# Reshaping a minibinder's interface with YybR

The target was the putative HTH-type transcriptional regulator YybR.

Target sequence: MADGSGLDELVGERRRLLDEVLDKWSISVLMLLCDSPQRFSRLKRSLGGITQKSLTLTLRRLERNGMVERIVISSSPVAVEYRITELGRSIESPLVAMSEWAVANLTAVDQARARYDARLDADGEGRGSR

Starting minibinder sequence: MDLLEQLRKELEILLNEGETLEMLEAFKRVLENSPDKEEVKFVGYLLLAVIRRAARITENPNATPEEKKEAVEKMKEIFYSFLNSL

Every structure and every effect on binding described here was predicted by computation rather than measured.

## The middle of the binder's third helix

The first step changed the binder's Glu10 to His in helix 1 and Ala49 to Pro in helix 3. The starting design could not be placed reliably on YybR, so neither old residue had assignable contacts. Together, the substitutions were predicted to improve binding, and both were carried forward. Pro49 rested against the target's Met31, Glu92 and Val96, while His10 found no lasting partner. Proline often strains a helix, but its compact ring may have suited this largely nonpolar patch.

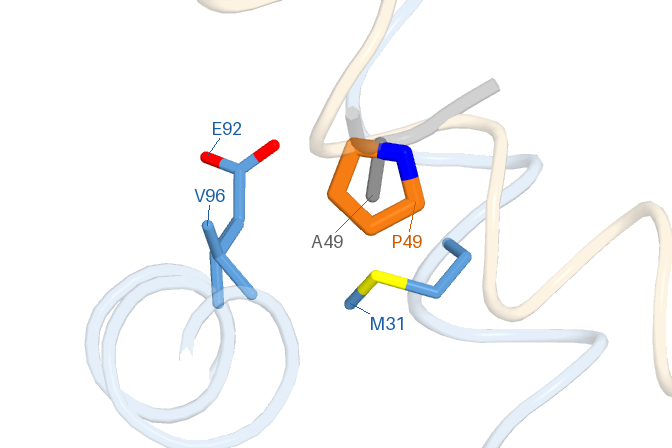
Ala49 to Pro beside target Met31, Glu92 and Val96, with the old side chain gray, the new one orange and target residues blue. Each close-up shows one of several predicted models, with close polar atoms joined by dashes; some don't hold up in repeat predictions, and the text doesn't count them.

Next came Tyr45 to Lys, Arg52 to Tyr and Arg53 to Gln. Tyr45 had lain against target Ser28, Leu32 and Leu47 and hydrogen-bonded to the Ser46 backbone. Arg52 had bonded to the target's Met31 backbone and formed salt bridges with Asp35 and Glu92, while Arg53 had touched target Val96. Predicted binding was severely impaired, and the variant was dropped. No reliable placement remained, plausibly because aromatic packing and charge pairing were removed at once.

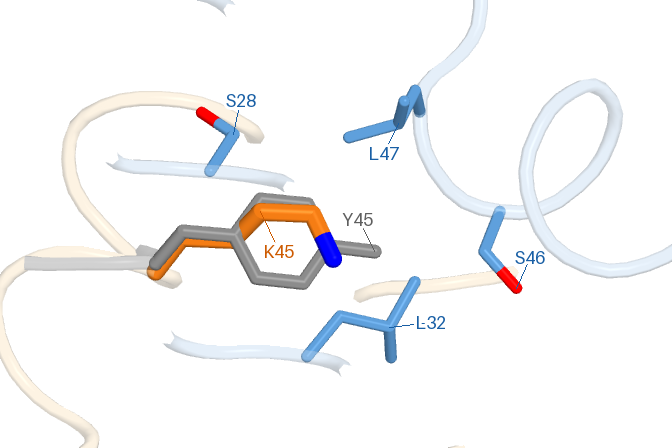
Tyr45 to Lys, overlaid on the earlier design's pose, with target Ser28, Leu32, Ser46 and Leu47.

The third step combined Lys41 to Arg, Tyr45 to Met and Arg53 to Lys. Lys41 had touched target Leu47 and Gly48, next to the patch under Tyr45, and Arg53 had met target Val96. Predicted binding hardly moved, so the best design so far stood. On the target, Arg41 kept Leu47, Met45 kept Ser28 and Leu32, and Lys53 paired with Glu100. Methionine apparently supplied enough nonpolar surface to stand in for tyrosine.

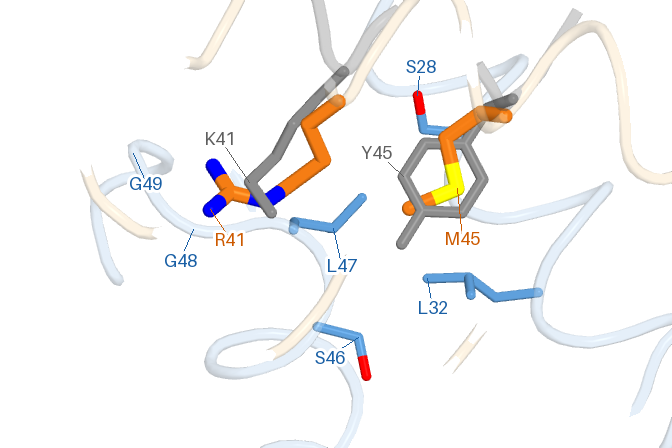
Tyr45 to Met and Lys41 to Arg with target Ser28, Leu32, Ser46, Leu47, Gly48 and Gly49.

## Around the target's Lys24, Arg42 and Ser46

The binder then received Glu32 to Asp in helix 2, Phe42 to Tyr in helix 3 and Glu77 to Gly in helix 4. Glu32 had paired with target Arg42 and hydrogen-bonded to Ser46, Phe42 had covered target Lys24 and Ile27, and Glu77 had grazed target Val103. The set left predicted binding about the same and was not kept. Asp32 preserved the salt bridge and Tyr42 the packing, while Gly77 made no regular contact. Conserving the charge and the ring probably sufficed.

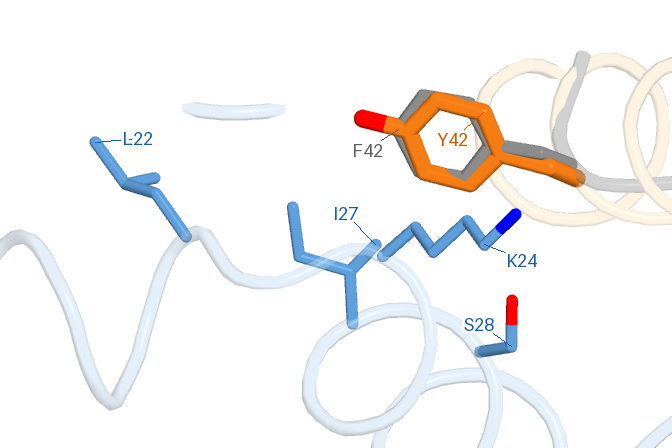
Phe42 to Tyr with target Leu22, Lys24, Ile27 and Ser28.

Glu32 to Asp returned alongside Glu38 to Asp and Leu46 to Asp. Glu32 had engaged target Arg42 and Ser46. In helix 3, Glu38 had leaned on target Lys24 and formed a salt bridge with it, and the Leu46 backbone had bonded to target Ser99. This combination was predicted to impair binding greatly and was discarded. The binder no longer had a dependable position. Since Asp32 had been tolerated before, the likelier causes were the shorter reach of Asp38 or the charge replacing a hydrophobic leucine.

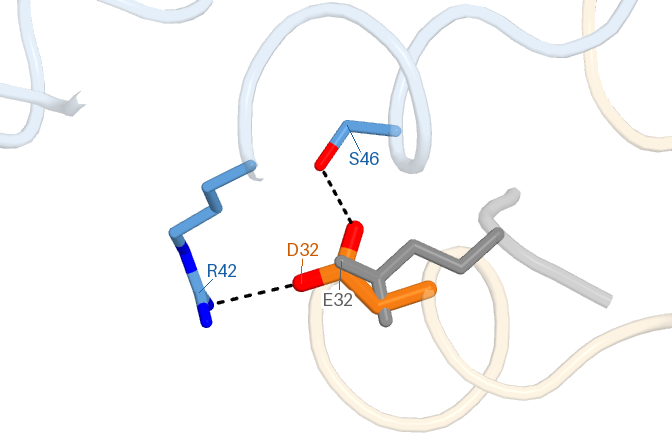
Glu32 to Asp with target Arg42 and Ser46.

The sixth step paired Leu7 to Met, at a helix 1 site without a regular target partner, with Lys41 to Arg, where lysine had touched target Leu47 and Gly48. No real change in binding was predicted, and neither was adopted. Arg41 still met target Leu47, while the binder's Val50 lost touch with target Glu100. One long, positive side chain seemed to serve about as well as another.

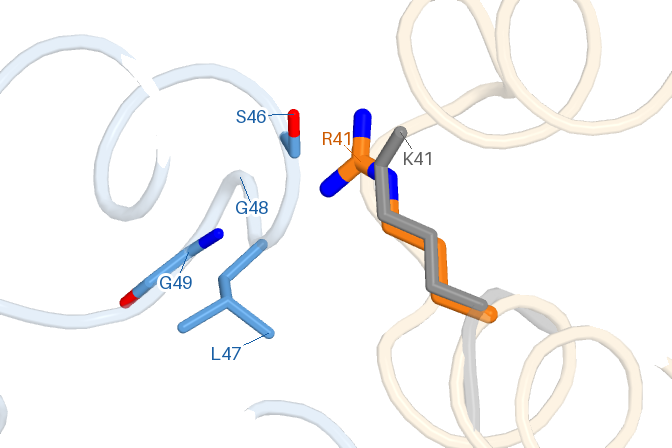
Lys41 to Arg with target Ser46, Leu47, Gly48 and Gly49.

Glu32 to Leu, Phe42 to Tyr and Lys74 to Arg followed. The old residues' target partners had been Arg42 and Ser46 for Glu32, Lys24 and Ile27 for Phe42, and Glu100 for Lys74 of helix 4. Computed binding stayed level, leaving the best design so far in place. Leu32 lay against target Ser46, Tyr42 retained its packing and Arg74 retained the salt bridge. Elsewhere, binder Lys41, Pro49 and Val50 lost target Leu47, Val96 and Glu100, respectively. The charge at position 32 therefore looked dispensable.

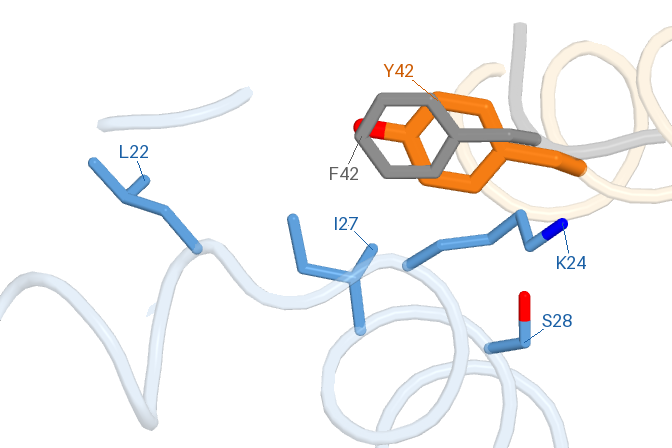
Phe42 to Tyr beside the target's Leu22, Lys24, Ile27 and Ser28.

## Along the length of helix 3

The eighth step made Glu38 to Asp and Arg52 to Ile. Glu38 had paired with target Lys24, and Arg52 with target Asp35, Glu92 and the Met31 backbone. The pair was predicted to impair binding and was set aside. New contacts could not be assigned with confidence. Isoleucine cannot reproduce arginine's polar bonds, and aspartate may have fallen short of the lysine, so either could have contributed.

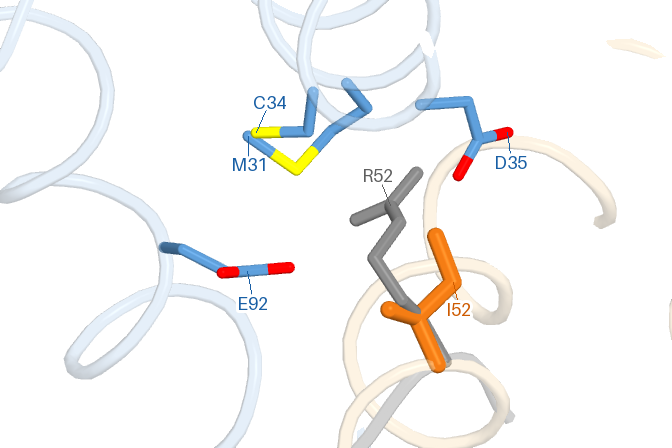
Arg52 to Ile, overlaid on the earlier design's pose, with target Met31, Cys34, Asp35 and Glu92.

Another step brought Glu38 to Leu, Val50 to Asp and Ile78 to Val. Glu38 had engaged target Lys24, Val50 had sat against target Val96 and Glu100, and Ile78 in helix 4 had touched target Val103. Modelled binding was sharply impaired, and nothing was retained. The complex had no trustworthy arrangement. An aspartate near both a valine and a glutamate would probably be poorly hydrated and repelled, although the lost salt bridge and the smaller Val78 might also have mattered.

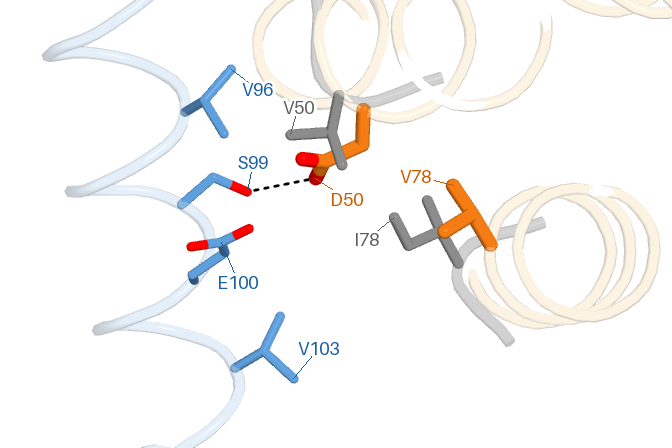
Val50 to Asp and Ile78 to Val with target Val96, Ser99, Glu100 and Val103.

Glu19 to Arg was then tried with Tyr45 to Met. Glu19, in helix 2, had no consistent contact, whereas Tyr45 had met target Ser28, Leu32, Ser46 and Leu47. The prediction was for essentially unchanged binding, so the pair was passed over. Arg19 stayed unengaged, and Met45 again touched target Ser28 and Leu32. The binder's Leu48 reached target Met31 and its Glu32 paired with target Arg45, perhaps offsetting the lost tyrosine contacts.

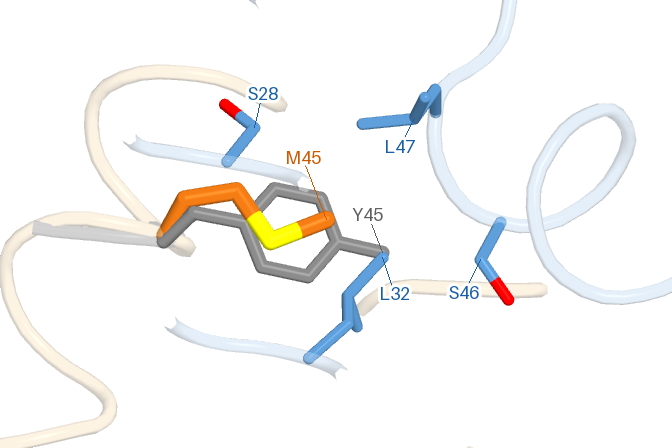
Tyr45 to Met with target Ser28, Leu32, Ser46 and Leu47.

The eleventh step introduced Lys41 to Arg, Pro49 to Ala and Arg53 to Lys. On the target, Lys41 had touched Leu47 and Gly48, Pro49 had covered Met31, Glu92 and Val96, and Arg53 had shared Val96. Binding was predicted to be impaired, and the variant was rejected. Like the starting design, it could not be positioned reliably. Arg41 and Lys53 had been tolerated together in the third step, which suggested that losing the proline was responsible.

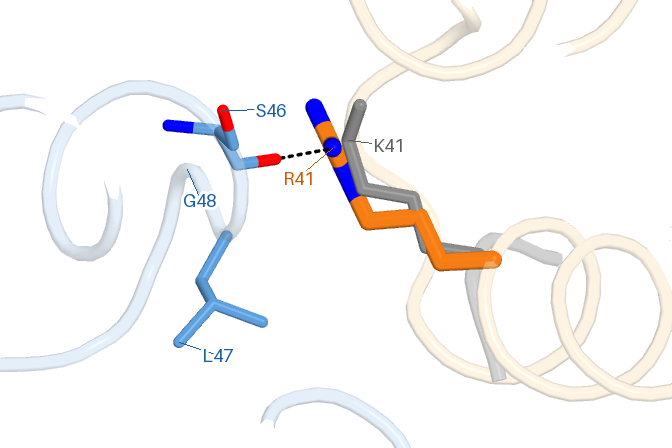
Lys41 to Arg with target Ser46, Leu47 and Gly48.

Lys41 to Arg next accompanied Arg52 to Leu. The lysine had lain by target Leu47 and Gly48, and the arginine had linked target Met31, Asp35 and Glu92. A large impairment of binding was predicted, and the best design so far stood. No credible bound arrangement emerged. Because Arg41 had appeared in neutral variants, the probable cause was leucine's inability to pair with the target's acidic side chains.

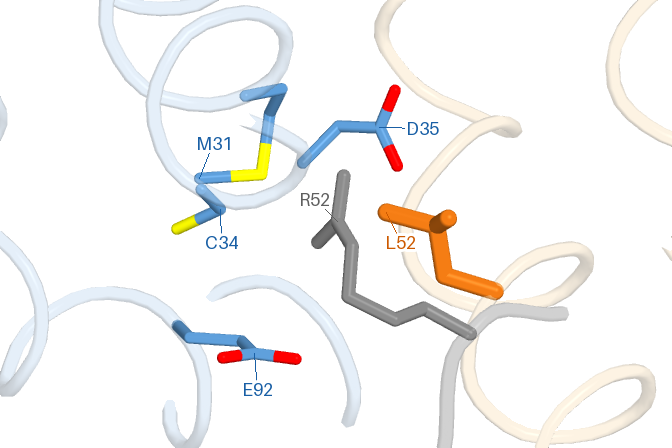
Arg52 to Leu with target Met31, Cys34, Asp35 and Glu92.

## Helix 4 and the target's Val103

Arg52 to Ala was combined with Glu77 to Ser. Arg52 had held target Met31, Asp35 and Glu92, while Glu77 had only brushed target Val103. These substitutions were predicted to impair binding and were not kept. The binder's placement again became uncertain. Glycine had been tolerated at position 77, so the missing arginine was the more plausible explanation.

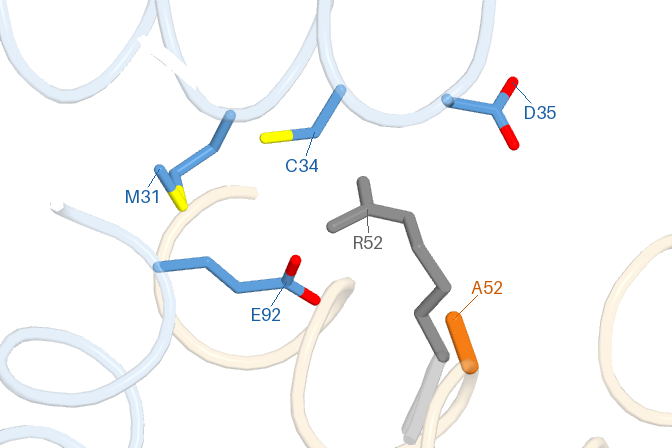
Arg52 to Ala with target Met31, Cys34, Asp35 and Glu92.

The fourteenth step changed Leu21 to Asp in helix 2 and Ser81 to Ala in helix 4. Neither old residue had a persistent target contact. The pair was predicted to improve binding greatly, giving a new best design so far. Ala81 settled against target Val103, Asp21 remained unengaged, and the binder shifted. Its His10 now touched and hydrogen-bonded to target Asp35, and its Lys74 lay against target Glu100. Binder Lys28 and Glu32 lost their salt bridges to target Asp35 and Arg42, and Lys41 left target Leu47. Alanine favors helices and suits a valine neighbor better than serine does, which may explain the gain, but its effect was not separated from that of Asp21.

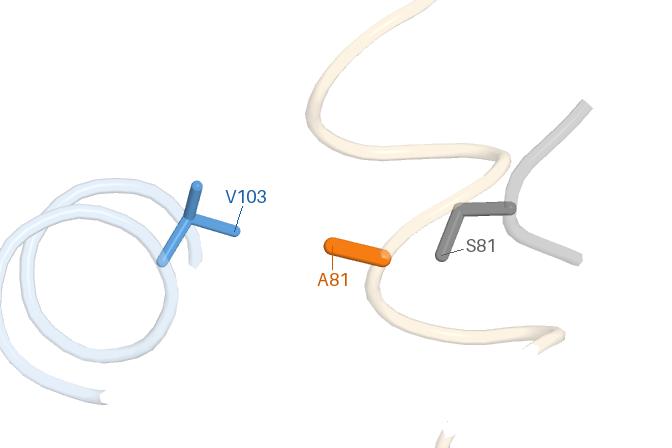
Ser81 to Ala with target Val103.

## The flank near the target's Trp25 and Gly48

From this design came Gln6 to Asn in helix 1 and Glu38 to Thr. Gln6 had skimmed target Leu32, Asp35 and Gln38, while Glu38 had paired with target Lys24 and rested on Trp25. Predicted binding was strongly impaired, and both substitutions were dropped. Neither new residue held a target contact. The binder's Lys28, Glu32 and Lys41 regained their earlier partners, but His10 lost target Asp35 and Arg52 lost target Cys34. Losing the Lys24 salt bridge may have let the binder slip back, though Asn6 could have shared the blame.

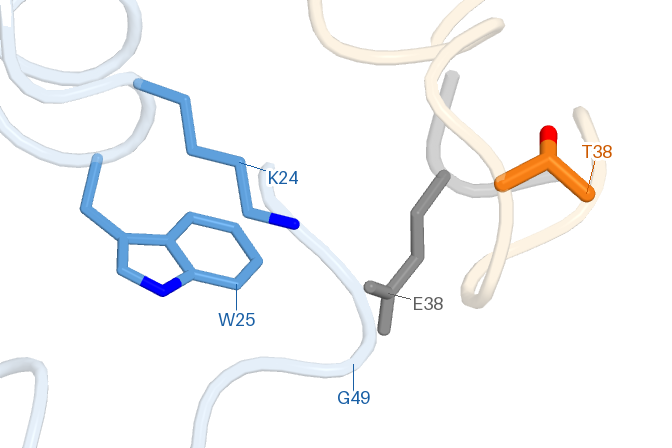
Glu38 to Thr with target Lys24, Trp25 and Gly49.

Asn16 to Pro, Lys41 to Arg and Tyr45 to Met were made together. Asn16, in a loop, had no stable target partner, and Lys41 had only grazed target Leu47 and Gly48. Tyr45 had touched target Ser28, Met31, Leu32 and Leu47 and bonded to the Ser46 backbone. The trio was predicted to improve binding and was carried forward. Arg41 met target Gly48, Met45 kept target Ser28 and Leu32, and Pro16 stayed off the interface. Binder Glu5 gained a salt bridge to target Arg42 and Leu48 reached target Met31, while Lys74 stopped packing against target Glu100. Proline may have stiffened the loop, or the other substitutions, previously seen in neutral variants, may have suited the shifted binder.

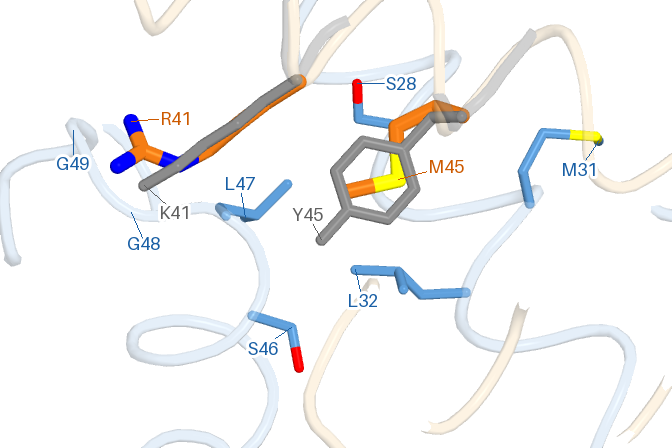
Tyr45 to Met and Lys41 to Arg with target Ser28, Met31, Leu32, Ser46, Leu47, Gly48 and Gly49.

The seventeenth step made Glu32 to Lys in helix 2 and Glu59 to Gln in helix 3, where neither glutamate had a sustained target contact. Binding was predicted to remain much the same, and the pair was not adopted. The new residues were also unengaged, which probably explained why their charge mattered little, although binder Ile78 picked up target Glu100.

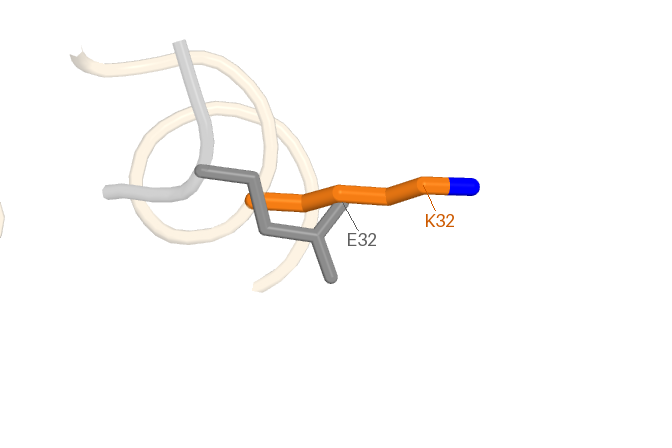
Glu32 to Lys, with no target residue near enough to be drawn.

## What the YybR surface asks of a binder

The best design overall came from the sixteenth step and was predicted to bind far better than the start, with a confidently modelled interface. It carried Glu10 to His, Asn16 to Pro, Leu21 to Asp, Lys41 to Arg, Tyr45 to Met, Ala49 to Pro and Ser81 to Ala.

Final sequence: MDLLEQLRKHLEILLPEGETDEMLEAFKRVLENSPDKEEVRFVGMLLLPVIRRAARITENPNATPEEKKEAVEKMKEIFYAFLNSL

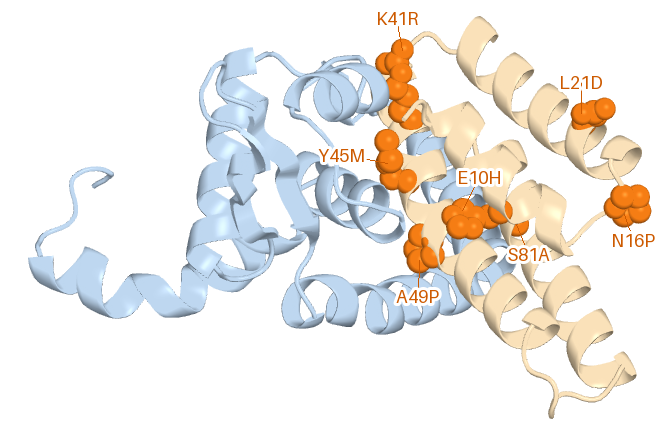
The whole final complex, with the target pale blue, the binder pale orange and side chains that differ from the start as orange spheres.

The predictions favored an interface centered on binder helix 3, with proline at 49 against target Met31, Glu92 and Val96, and arginine at 52 bridging target Asp35 and Glu92. Binder Arg53 and Arg56 added positive charge opposite target Glu100 and Glu92. Position 42 accepted phenylalanine or tyrosine over target Lys24 and Ile27, position 45 accepted tyrosine or methionine over target Ser28 and Leu32, and position 41 took lysine or arginine. Glutamate at 38 appeared preferable opposite target Lys24, although it was never changed alone.

On either side, the favored design set Ile78, Ala81 and Phe82 of helix 4 around target Val103 as a nonpolar cluster, while Glu5 and His10 of helix 1 offered polar partners to target Arg42 and Asp35. The predictions disfavored variants that removed Arg52, Pro49 or Glu38, or that put lysine at 45 or aspartate at 46 or 50, with the caution that each of these changes came with others.